# A nanobody against the cell division protein FtsJ

The target, FtsJ from Cohnella: MKNLFLDDKRVAPDGYVLVKSVRQCIEYLERNAVARLSLDYNLGKNKPKGYRVALYMVRRKKFPPHITIHSNSPRGRMKMYRLLARHKPKGVSLEIRPLPTPLK

The starting nanobody, numbered sequentially along its chain: EVQLVESGGGVVQPGGSLRLSCVASRITFSSHIFAWYRQTPGNQRDWLATILDDGSKNYADSVKGRFTVSRDNAKNTVYLQMNSLRPEDTALYYCRDEDDDYWGQGTLVTVSS

Here is the predicted structure of the unmutated complex.
């Protein structure tokens, strides 16, 4: 089983395979068993957003057991979170990667 | 350009029913996911129901059992059947294309005696 990290700029964490686009991410999910998926929202100027991967998972009803949203776009990460939270089956974990501790 | 047009809002007494329609144009309707939301003044839009491209449906707890979402791909239309309406259902109702992030203009539902 693989761990998948969708980001167009950041280096993937140790033990993660890096994909840099929605297309690459979806192709990887179609071809491989993925245990952990970490999603970014913004993937470059004029590129499809990571939200498209969340839509793919909902449409196909196929979810990795562990999903993290690591985007620093507040609106983008909440858009993905709400979609996934509303539609994921029980037992799929969904978390937002902590931003730097908010000062409130 | 994608357009979503809601209709069917109006004034109804508590316990009554209304059927809202959302007609979509210039999109690949049958492959898209649609949702209904509502908004009261001064509040964020609340999610109510989603209908997937395969007809699968999900509901917010606040409307489950009273509201039914459906779609007619031949007419490019999404419906919201609202039964057992209560005064707290008074709101502006929106449909949204979840794939392309388009919103309709909204249709007003008023539930009052």
């Amino acid at each position: 089983m693989k761990n998948l990290f969708l980001d167009d700029k950041r280096v993937a964490p140790d033990g993660y395979v890096l994909v840099k686009s929605v297309r690459q991410c979806i192709e990887y999910l179609e071809r491989n068993a993925v245990a952990r998926l970490s999603l970014d929202y913004n993937l470059g100027k004029n590129k499809p957003k990571g939200y498209r991967v969340a839509l793919y998972m909902v449409r196909r009803k196929k979810f990795p057991p562990h999903i993290t949203i690591h985007s620093n776009s507040p609106r983008g990460r909440m858009k993905m979170y709400r979609l996934l939270a509303r539609h994921k089956p029980k037992g799929v974990s969904l978390e937002i990667r902590p931003l730097p501790t908010p000062l409130k | 350009e994608v357009q979503l047009v809601e209709s069917g809002g109006g004034v109804v007494q508590p316990g009554g029913s209304l059927r809202l329609s959302c007609v979509a144009s210039r999109i690949t309707f049958s492959s898209h996911i649609f949702a209904w939301y509502r908004q009261t003044p001064g509040n964020q839009r609340d999610w109510l129901a989603t209908i997937l491209d395969d007809g699968s449906k999900n509901y917010a707890d606040s409307v489950k059992g009273r509201f039914t979402v459906s779609r007619d791909n031949a007419k490019n239309t999404v419906y919201l059947q609202m039964n057992s309406l209560r005064p707290e259902d008074t709101a502006l109702y929106y449909c949204r294309d979840e794939d392309d992030d388009y919103w309709g203009q909204g249709t007003l539902v008023t539930v009052s005696s």

All structures and effects described here are computed by a structural model and, though plausible, have not been checked by experiment.

## CDR3 and CDR1

Q: In the binder's CDR3, Asp99 forms a salt bridge with target Arg59, and Asp100 forms one with target Arg52. What do Asp99Ile and Asp100Glu do together?

A: Predicted binding is reduced, so the starting design remains the running best. Ile99 rests against target Leu55, while Glu100 only grazes target Arg52. The new hydrophobic contact probably cannot repay the loss of both salt bridges.

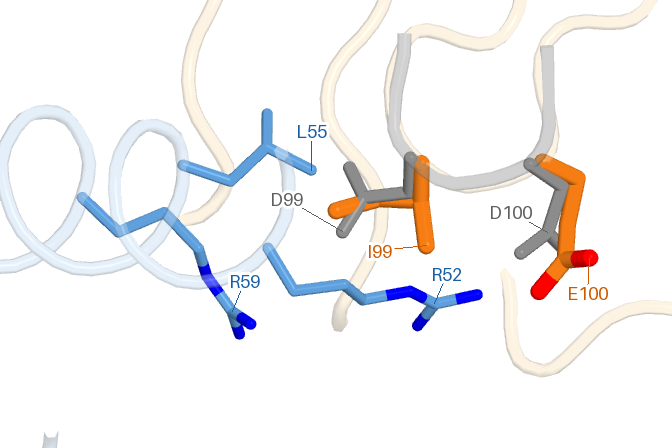
Asp99Ile and Asp100Glu near target Arg52, Leu55 and Arg59, with old side chains gray, new ones orange and target residues blue. These views use one predicted model apiece and draw its polar contacts as dashes; some don't hold up in repeat predictions, and the text doesn't count them.

Q: Binder Ser31, in CDR1, just brushes target Arg59. Does Ser31Thr matter?

A: It is predicted to stabilize the complex, and this mutant becomes the running best. Thr31 touches Arg59 just as faintly, so its contacts do not explain the gain.

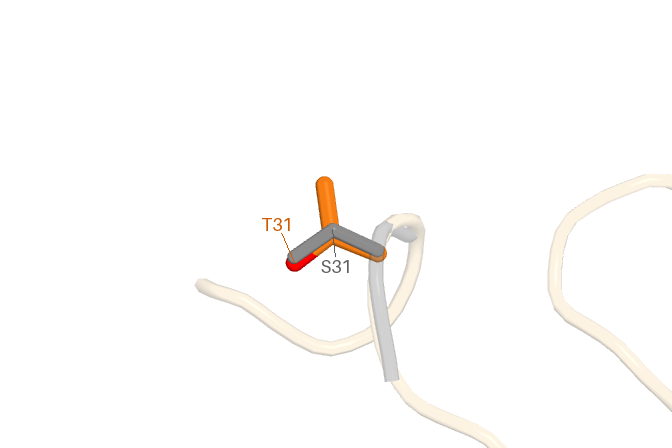
Ser31Thr, with no target residue close enough to be drawn.

Q: Binder Glu98 hydrogen-bonds to target Tyr51 through both backbone and side chain, and binder Asp101 pairs with target Lys79. What follows from Glu98Lys with Asp101Tyr?

A: The modelled interaction gets much weaker, and the binder can no longer be placed reliably. Removing two acids and adding a base probably suits this positively charged surface poorly.

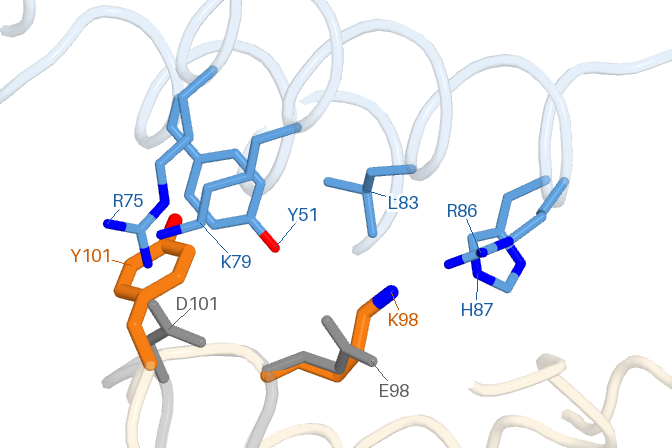
Glu98Lys and Asp101Tyr overlaid on the earlier pose, with target Tyr51, Arg75, Lys79, Leu83, Arg86 and His87.

## CDR2 and the neighboring loops

Q: Binder Thr31 lightly touches target Arg59, and Ser56, in CDR2, lightly touches target Lys61. How do Thr31Trp and Ser56Gly fare?

A: Predicted binding falls sharply, with no dependable pose. Such faint contacts explain little, though tryptophan's bulk or glycine's flexibility might disturb the loops.

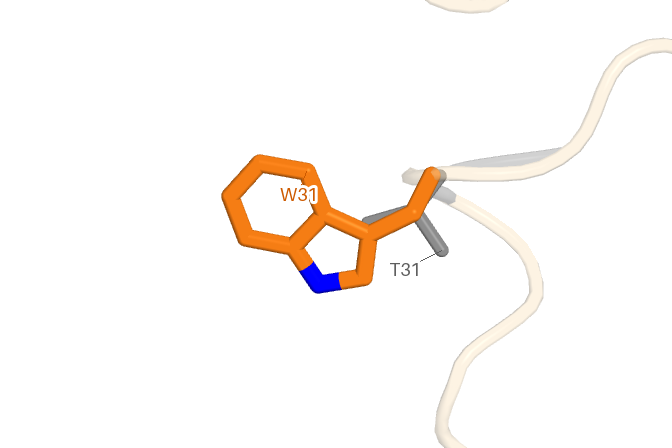
Thr31Trp, with no target residue near enough to be shown.

Q: Binder Asn58, in CDR2, lies against target His87 and hydrogen-bonds to it, while binder Asp100 bridges to target Arg52. What about Asn58Ser with Asp100Val?

A: The pair is predicted to destabilize the complex greatly, leaving its geometry uncertain. Serine may be too short to reach His87, and valine cannot form a salt bridge. Either could be responsible.

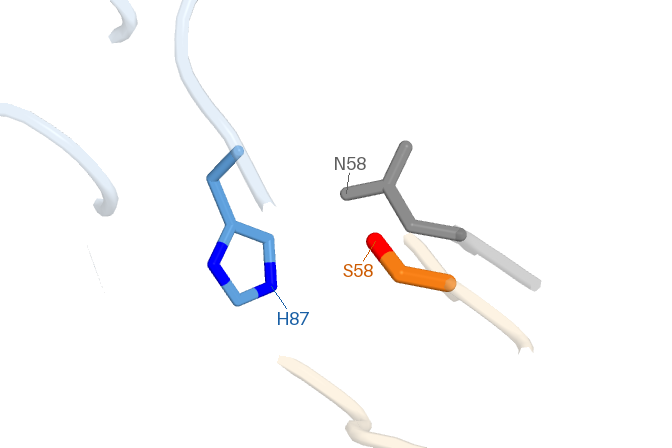
Asn58Ser beside target His87.

Q: Binder Thr50, in CDR2, also touches and hydrogen-bonds to target His87. Binder Asp99 now has a backbone hydrogen bond to target Arg52 besides its bridge to target Arg59. What happens with Thr50Pro and Asp99Ser?

A: The modelled interaction is far weaker, and no convincing arrangement emerges. Proline lacks a backbone NH and may distort the strand leading into the loop, while serine gives up the charge that matched Arg59.

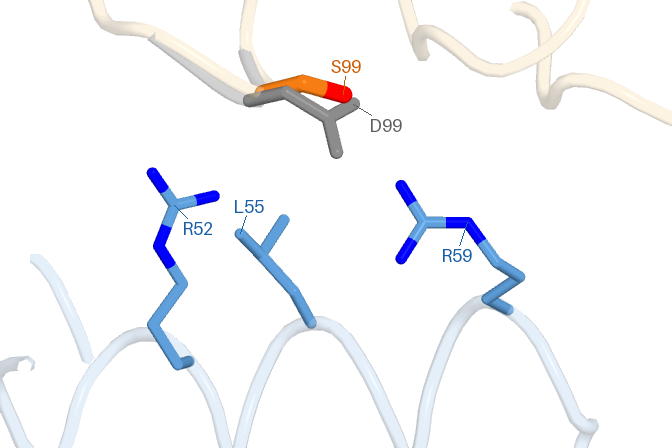
Asp99Ser overlaid on the earlier pose, with target Arg52, Leu55 and Arg59.

Q: Binder Ile33, in CDR1, leans against target Arg59. What does Ile33Thr do alone?

A: Predicted binding is greatly reduced, and the docking becomes unreliable. Threonine is branched like isoleucine, but smaller and more polar. Arginine has a hydrocarbon stem beneath its charged tip, which probably favors the larger, nonpolar neighbor.

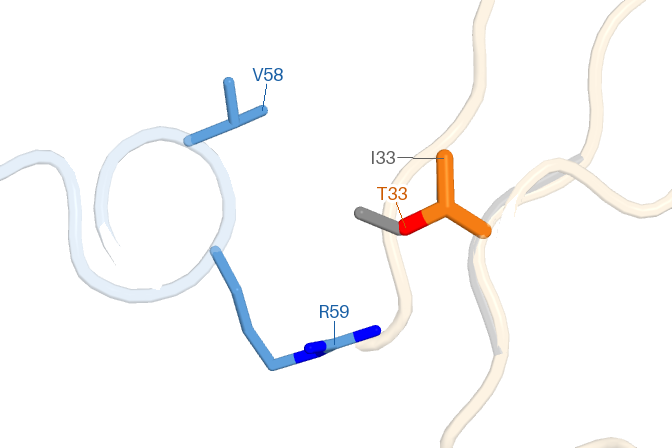
Ile33Thr overlaid on the earlier pose, with target Val58 and Arg59.

Q: Binder Ser56 grazes target Lys61, and binder Asp100 pairs with target Arg52. What if the charge moves, through Ser56Asp and Asp100Asn?

A: This is predicted to destabilize the complex strongly. Asp56 does form a salt bridge with Lys61, but Asn100 hardly reaches target Arg52, and binder Glu98 loses its backbone hydrogen bond to target Tyr51. The new bridge apparently fails to offset a loosened CDR3.

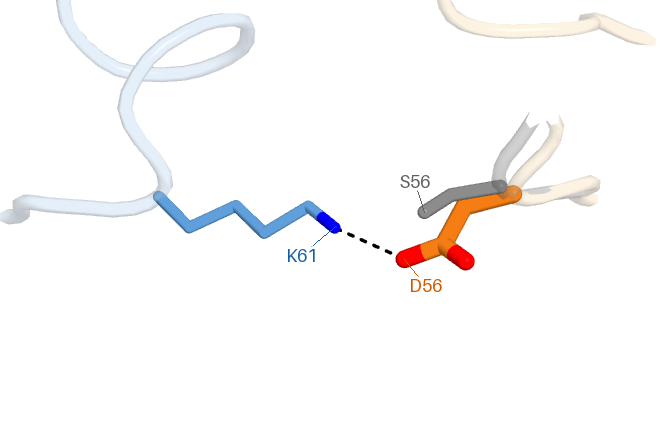
Ser56Asp beside target Lys61.

Q: Binder Leu52, in CDR2, skims target Val58 and Lys61, and binder Asn58 holds target His87. How does the complex respond to Leu52Glu with Asn58Asp?

A: The modelled interaction weakens severely, without a trustworthy pose. The new acids may repel the binder's own Asp53 and Asp54, and aspartate lacks asparagine's hydrogen-bond donor. A basic target need not welcome acids everywhere.

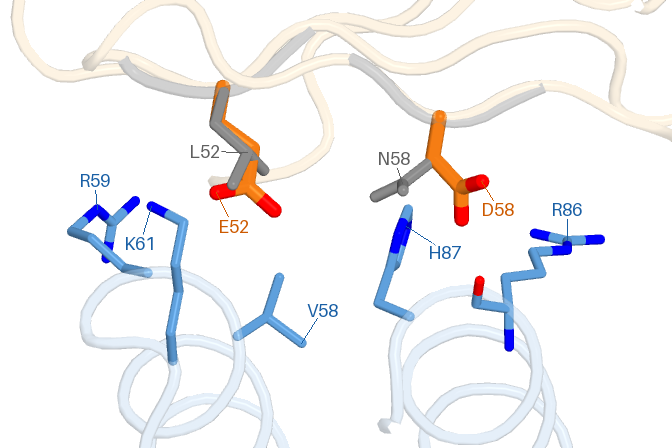
Leu52Glu and Asn58Asp overlaid on the earlier pose, with target Val58, Arg59, Lys61, Arg86 and His87.

Q: Binder Asp54, in CDR2, makes a salt bridge with target Lys61. What is the effect of Asp54Gly?

A: Predicted binding is reduced. Gly54 makes no lasting contact, although binder Thr31 gains a backbone hydrogen bond to target Arg59. With only one change made, the lost bridge is the likeliest cause, perhaps along with added loop flexibility.

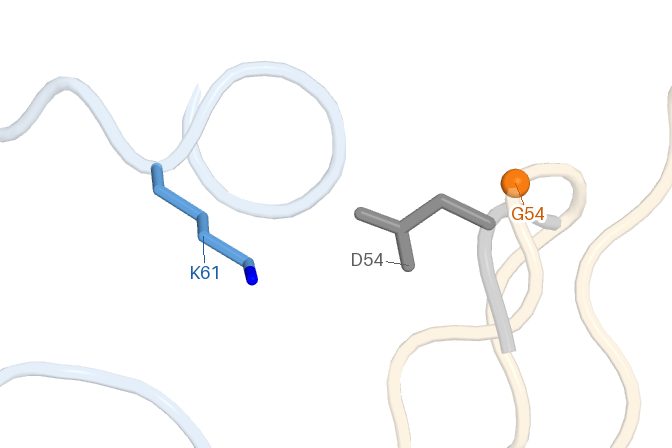
Asp54Gly beside target Lys61.

## The contacts around target Tyr51, Arg59 and His87

Q: Binder Glu98 hydrogen-bonds to target Tyr51, and binder Asp99 engages target Arg52 and Arg59. What comes of Glu98Gln with Asp99Val?

A: The complex is predicted to be much less stable, and the binder's position is in doubt. Every mutant replacing Asp99 has lost ground, which points to its salt bridge, but none changes it alone.

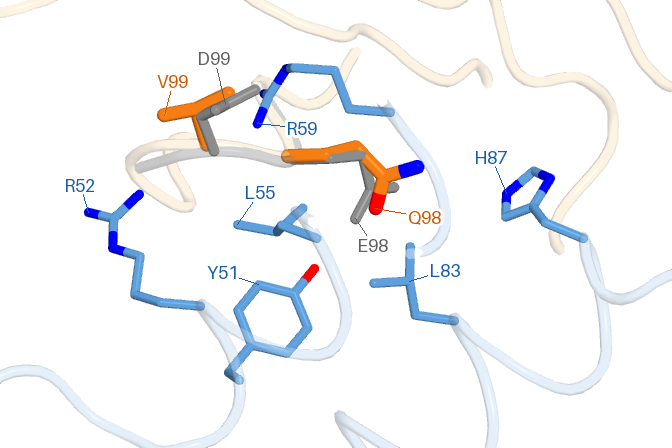
Glu98Gln and Asp99Val overlaid on the earlier pose, with target Tyr51, Arg52, Leu55, Arg59, Leu83 and His87.

Q: Binder Thr50 touches and hydrogen-bonds to target His87, while binder Leu52 has only glancing contact with target Val58 and Lys61. What do Thr50Leu and Leu52Arg bring?

A: Predicted binding is improved, making this the running best. Leu50 sits against His87 without the hydrogen bond. Binder Arg52 hydrogen-bonds to the backbone of Val58 and lies along target Arg59 and Lys61, despite the like charge of that lysine.

Elsewhere, binder Ile33 and Asp99 gain contact with target Leu55, and framework Trp47 with His87, while binder Asn58 stops packing against His87. The closer fit probably outweighs the repulsion, though neither change can claim the credit alone.

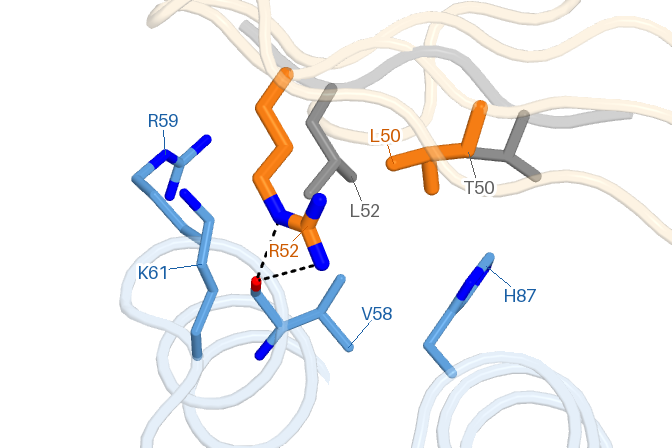
Thr50Leu and Leu52Arg with target Val58, Arg59, Lys61 and His87.

Q: Binder Arg52 now spans target Val58, Arg59 and Lys61, and binder Ser56 hydrogen-bonds to Lys61. Where do Arg52Gly and Ser56Val lead?

A: The modelled interaction gets far weaker, with no credible placement. Glycine removes the long side chain and valine removes the hydroxyl, so the loop probably loses much of its hold.

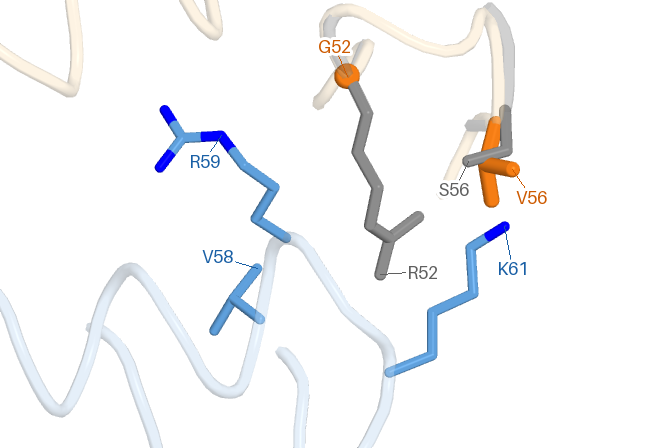
Arg52Gly and Ser56Val overlaid on the earlier pose, with target Val58, Arg59 and Lys61.

Q: Binder Glu98 still hydrogen-bonds to target Tyr51, and binder Asp101 still pairs with target Lys79. How about Glu98Met with Asp101Glu?

A: These are predicted to stabilize the complex, and both enter the running best. Met98 retains the backbone bond to Tyr51, so an acid is not essential there. Glu101 keeps the salt bridge and also nestles against Tyr51 and Lys79.

Binder Arg52 gains packing against target Val58, and binder Arg96 is no longer close to the like charges of target Lys79 and Arg86. Glutamate's extra reach and the eased repulsion may both help, but the two changes are not tested separately.

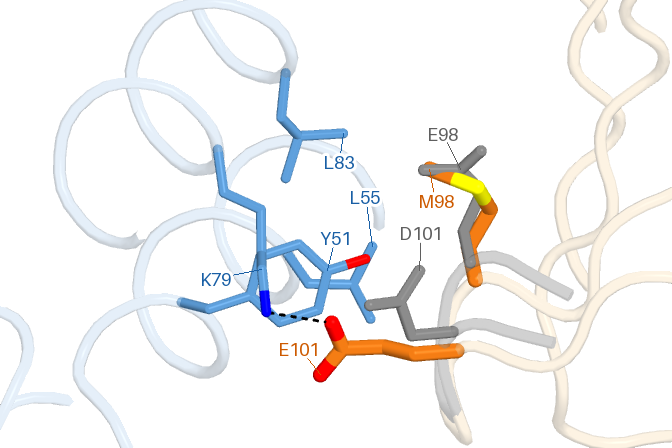
Glu98Met and Asp101Glu with target Tyr51, Leu55, Lys79 and Leu83.

## CDR2 facing target Lys61 and His87

Q: Binder Leu50 rests against target His87, and binder Asp54 bridges to target Lys61. What results from Leu50Ala with Asp54Gly?

A: Predicted binding drops steeply, and the pose is unresolved. Asp54Gly alone was costly in an earlier design, and alanine probably adds a gap beside His87.

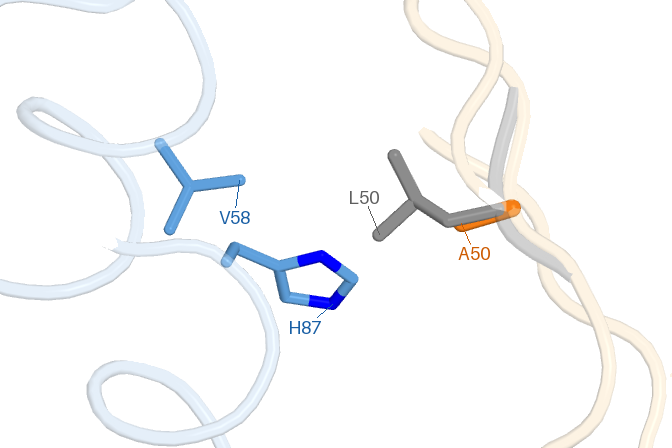
Leu50Ala overlaid on the earlier pose, with target Val58 and His87.

Q: Binder Asp54 and Ser56 both hold target Lys61, by a salt bridge and a hydrogen bond respectively. What do Asp54Glu and Ser56Trp do?

A: The modelled interaction becomes much weaker, and no firm pose is found. The charge is preserved, so glutamate's length, tryptophan's bulk or the lost hydroxyl may spoil the fit around Lys61.

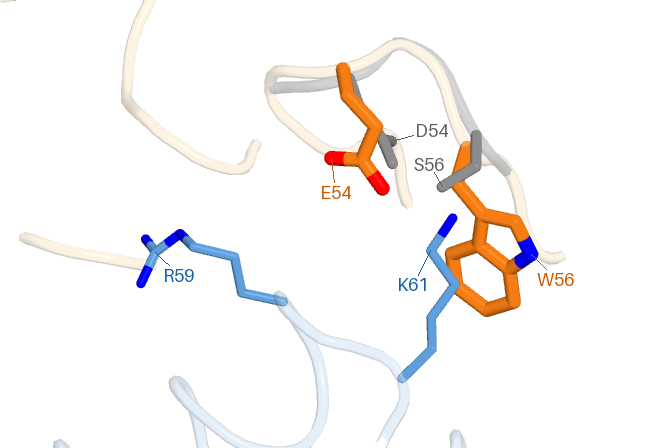
Asp54Glu and Ser56Trp overlaid on the earlier pose, with target Arg59 and Lys61.

## What the target wants from a binder

The best design carries Ser31Thr, Thr50Leu, Leu52Arg, Glu98Met and Asp101Glu. Its predicted binding is far better than that of the start, and its interface is modelled with confidence.

Its sequence: EVQLVESGGGVVQPGGSLRLSCVASRITFSTHIFAWYRQTPGNQRDWLALIRDDGSKNYADSVKGRFTVSRDNAKNTVYLQMNSLRPEDTALYYCRDMDDEYWGQGTLVTVSS

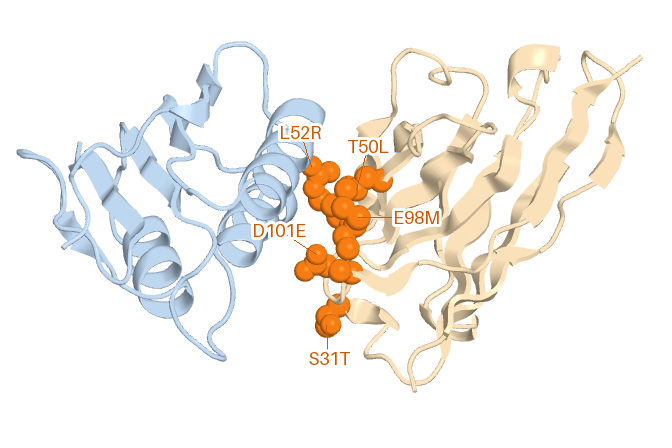
The whole final complex, with the target pale blue, the binder pale orange and side chains that differ from the start as orange spheres.

The predictions favor acids placed to meet the target's bases: binder Asp53 and Asp99 at Arg59, Asp54 at Lys61, and Glu101 at Lys79. Binder Asp100 loses its salt bridge by the final model, yet every mutant replacing it fares worse, always alongside another change.

They also favor close nonpolar packing, with binder Ile33 against target Leu55 and Arg59, and binder Leu50 and Trp47 against target His87. At binder position 52, a long arginine suits the stretch from target Val58 to Lys61. Hydrogen bonds complete the interface, from binder Tyr37 to target Arg86, Ser56 to Lys61, Asn58 to His87, and the Met98 backbone to Tyr51. Threonine is preferred to serine at binder position 31, for reasons the contacts do not show.

The clearest changes to avoid are a smaller, polar residue at binder position 33 and removal of the Asp54 side chain. The paired changes also argue, less directly, against neutralizing Asp99, replacing Ser56 or Asn58, putting proline or alanine at position 50, and adding acids to CDR2 simply because the target is basic.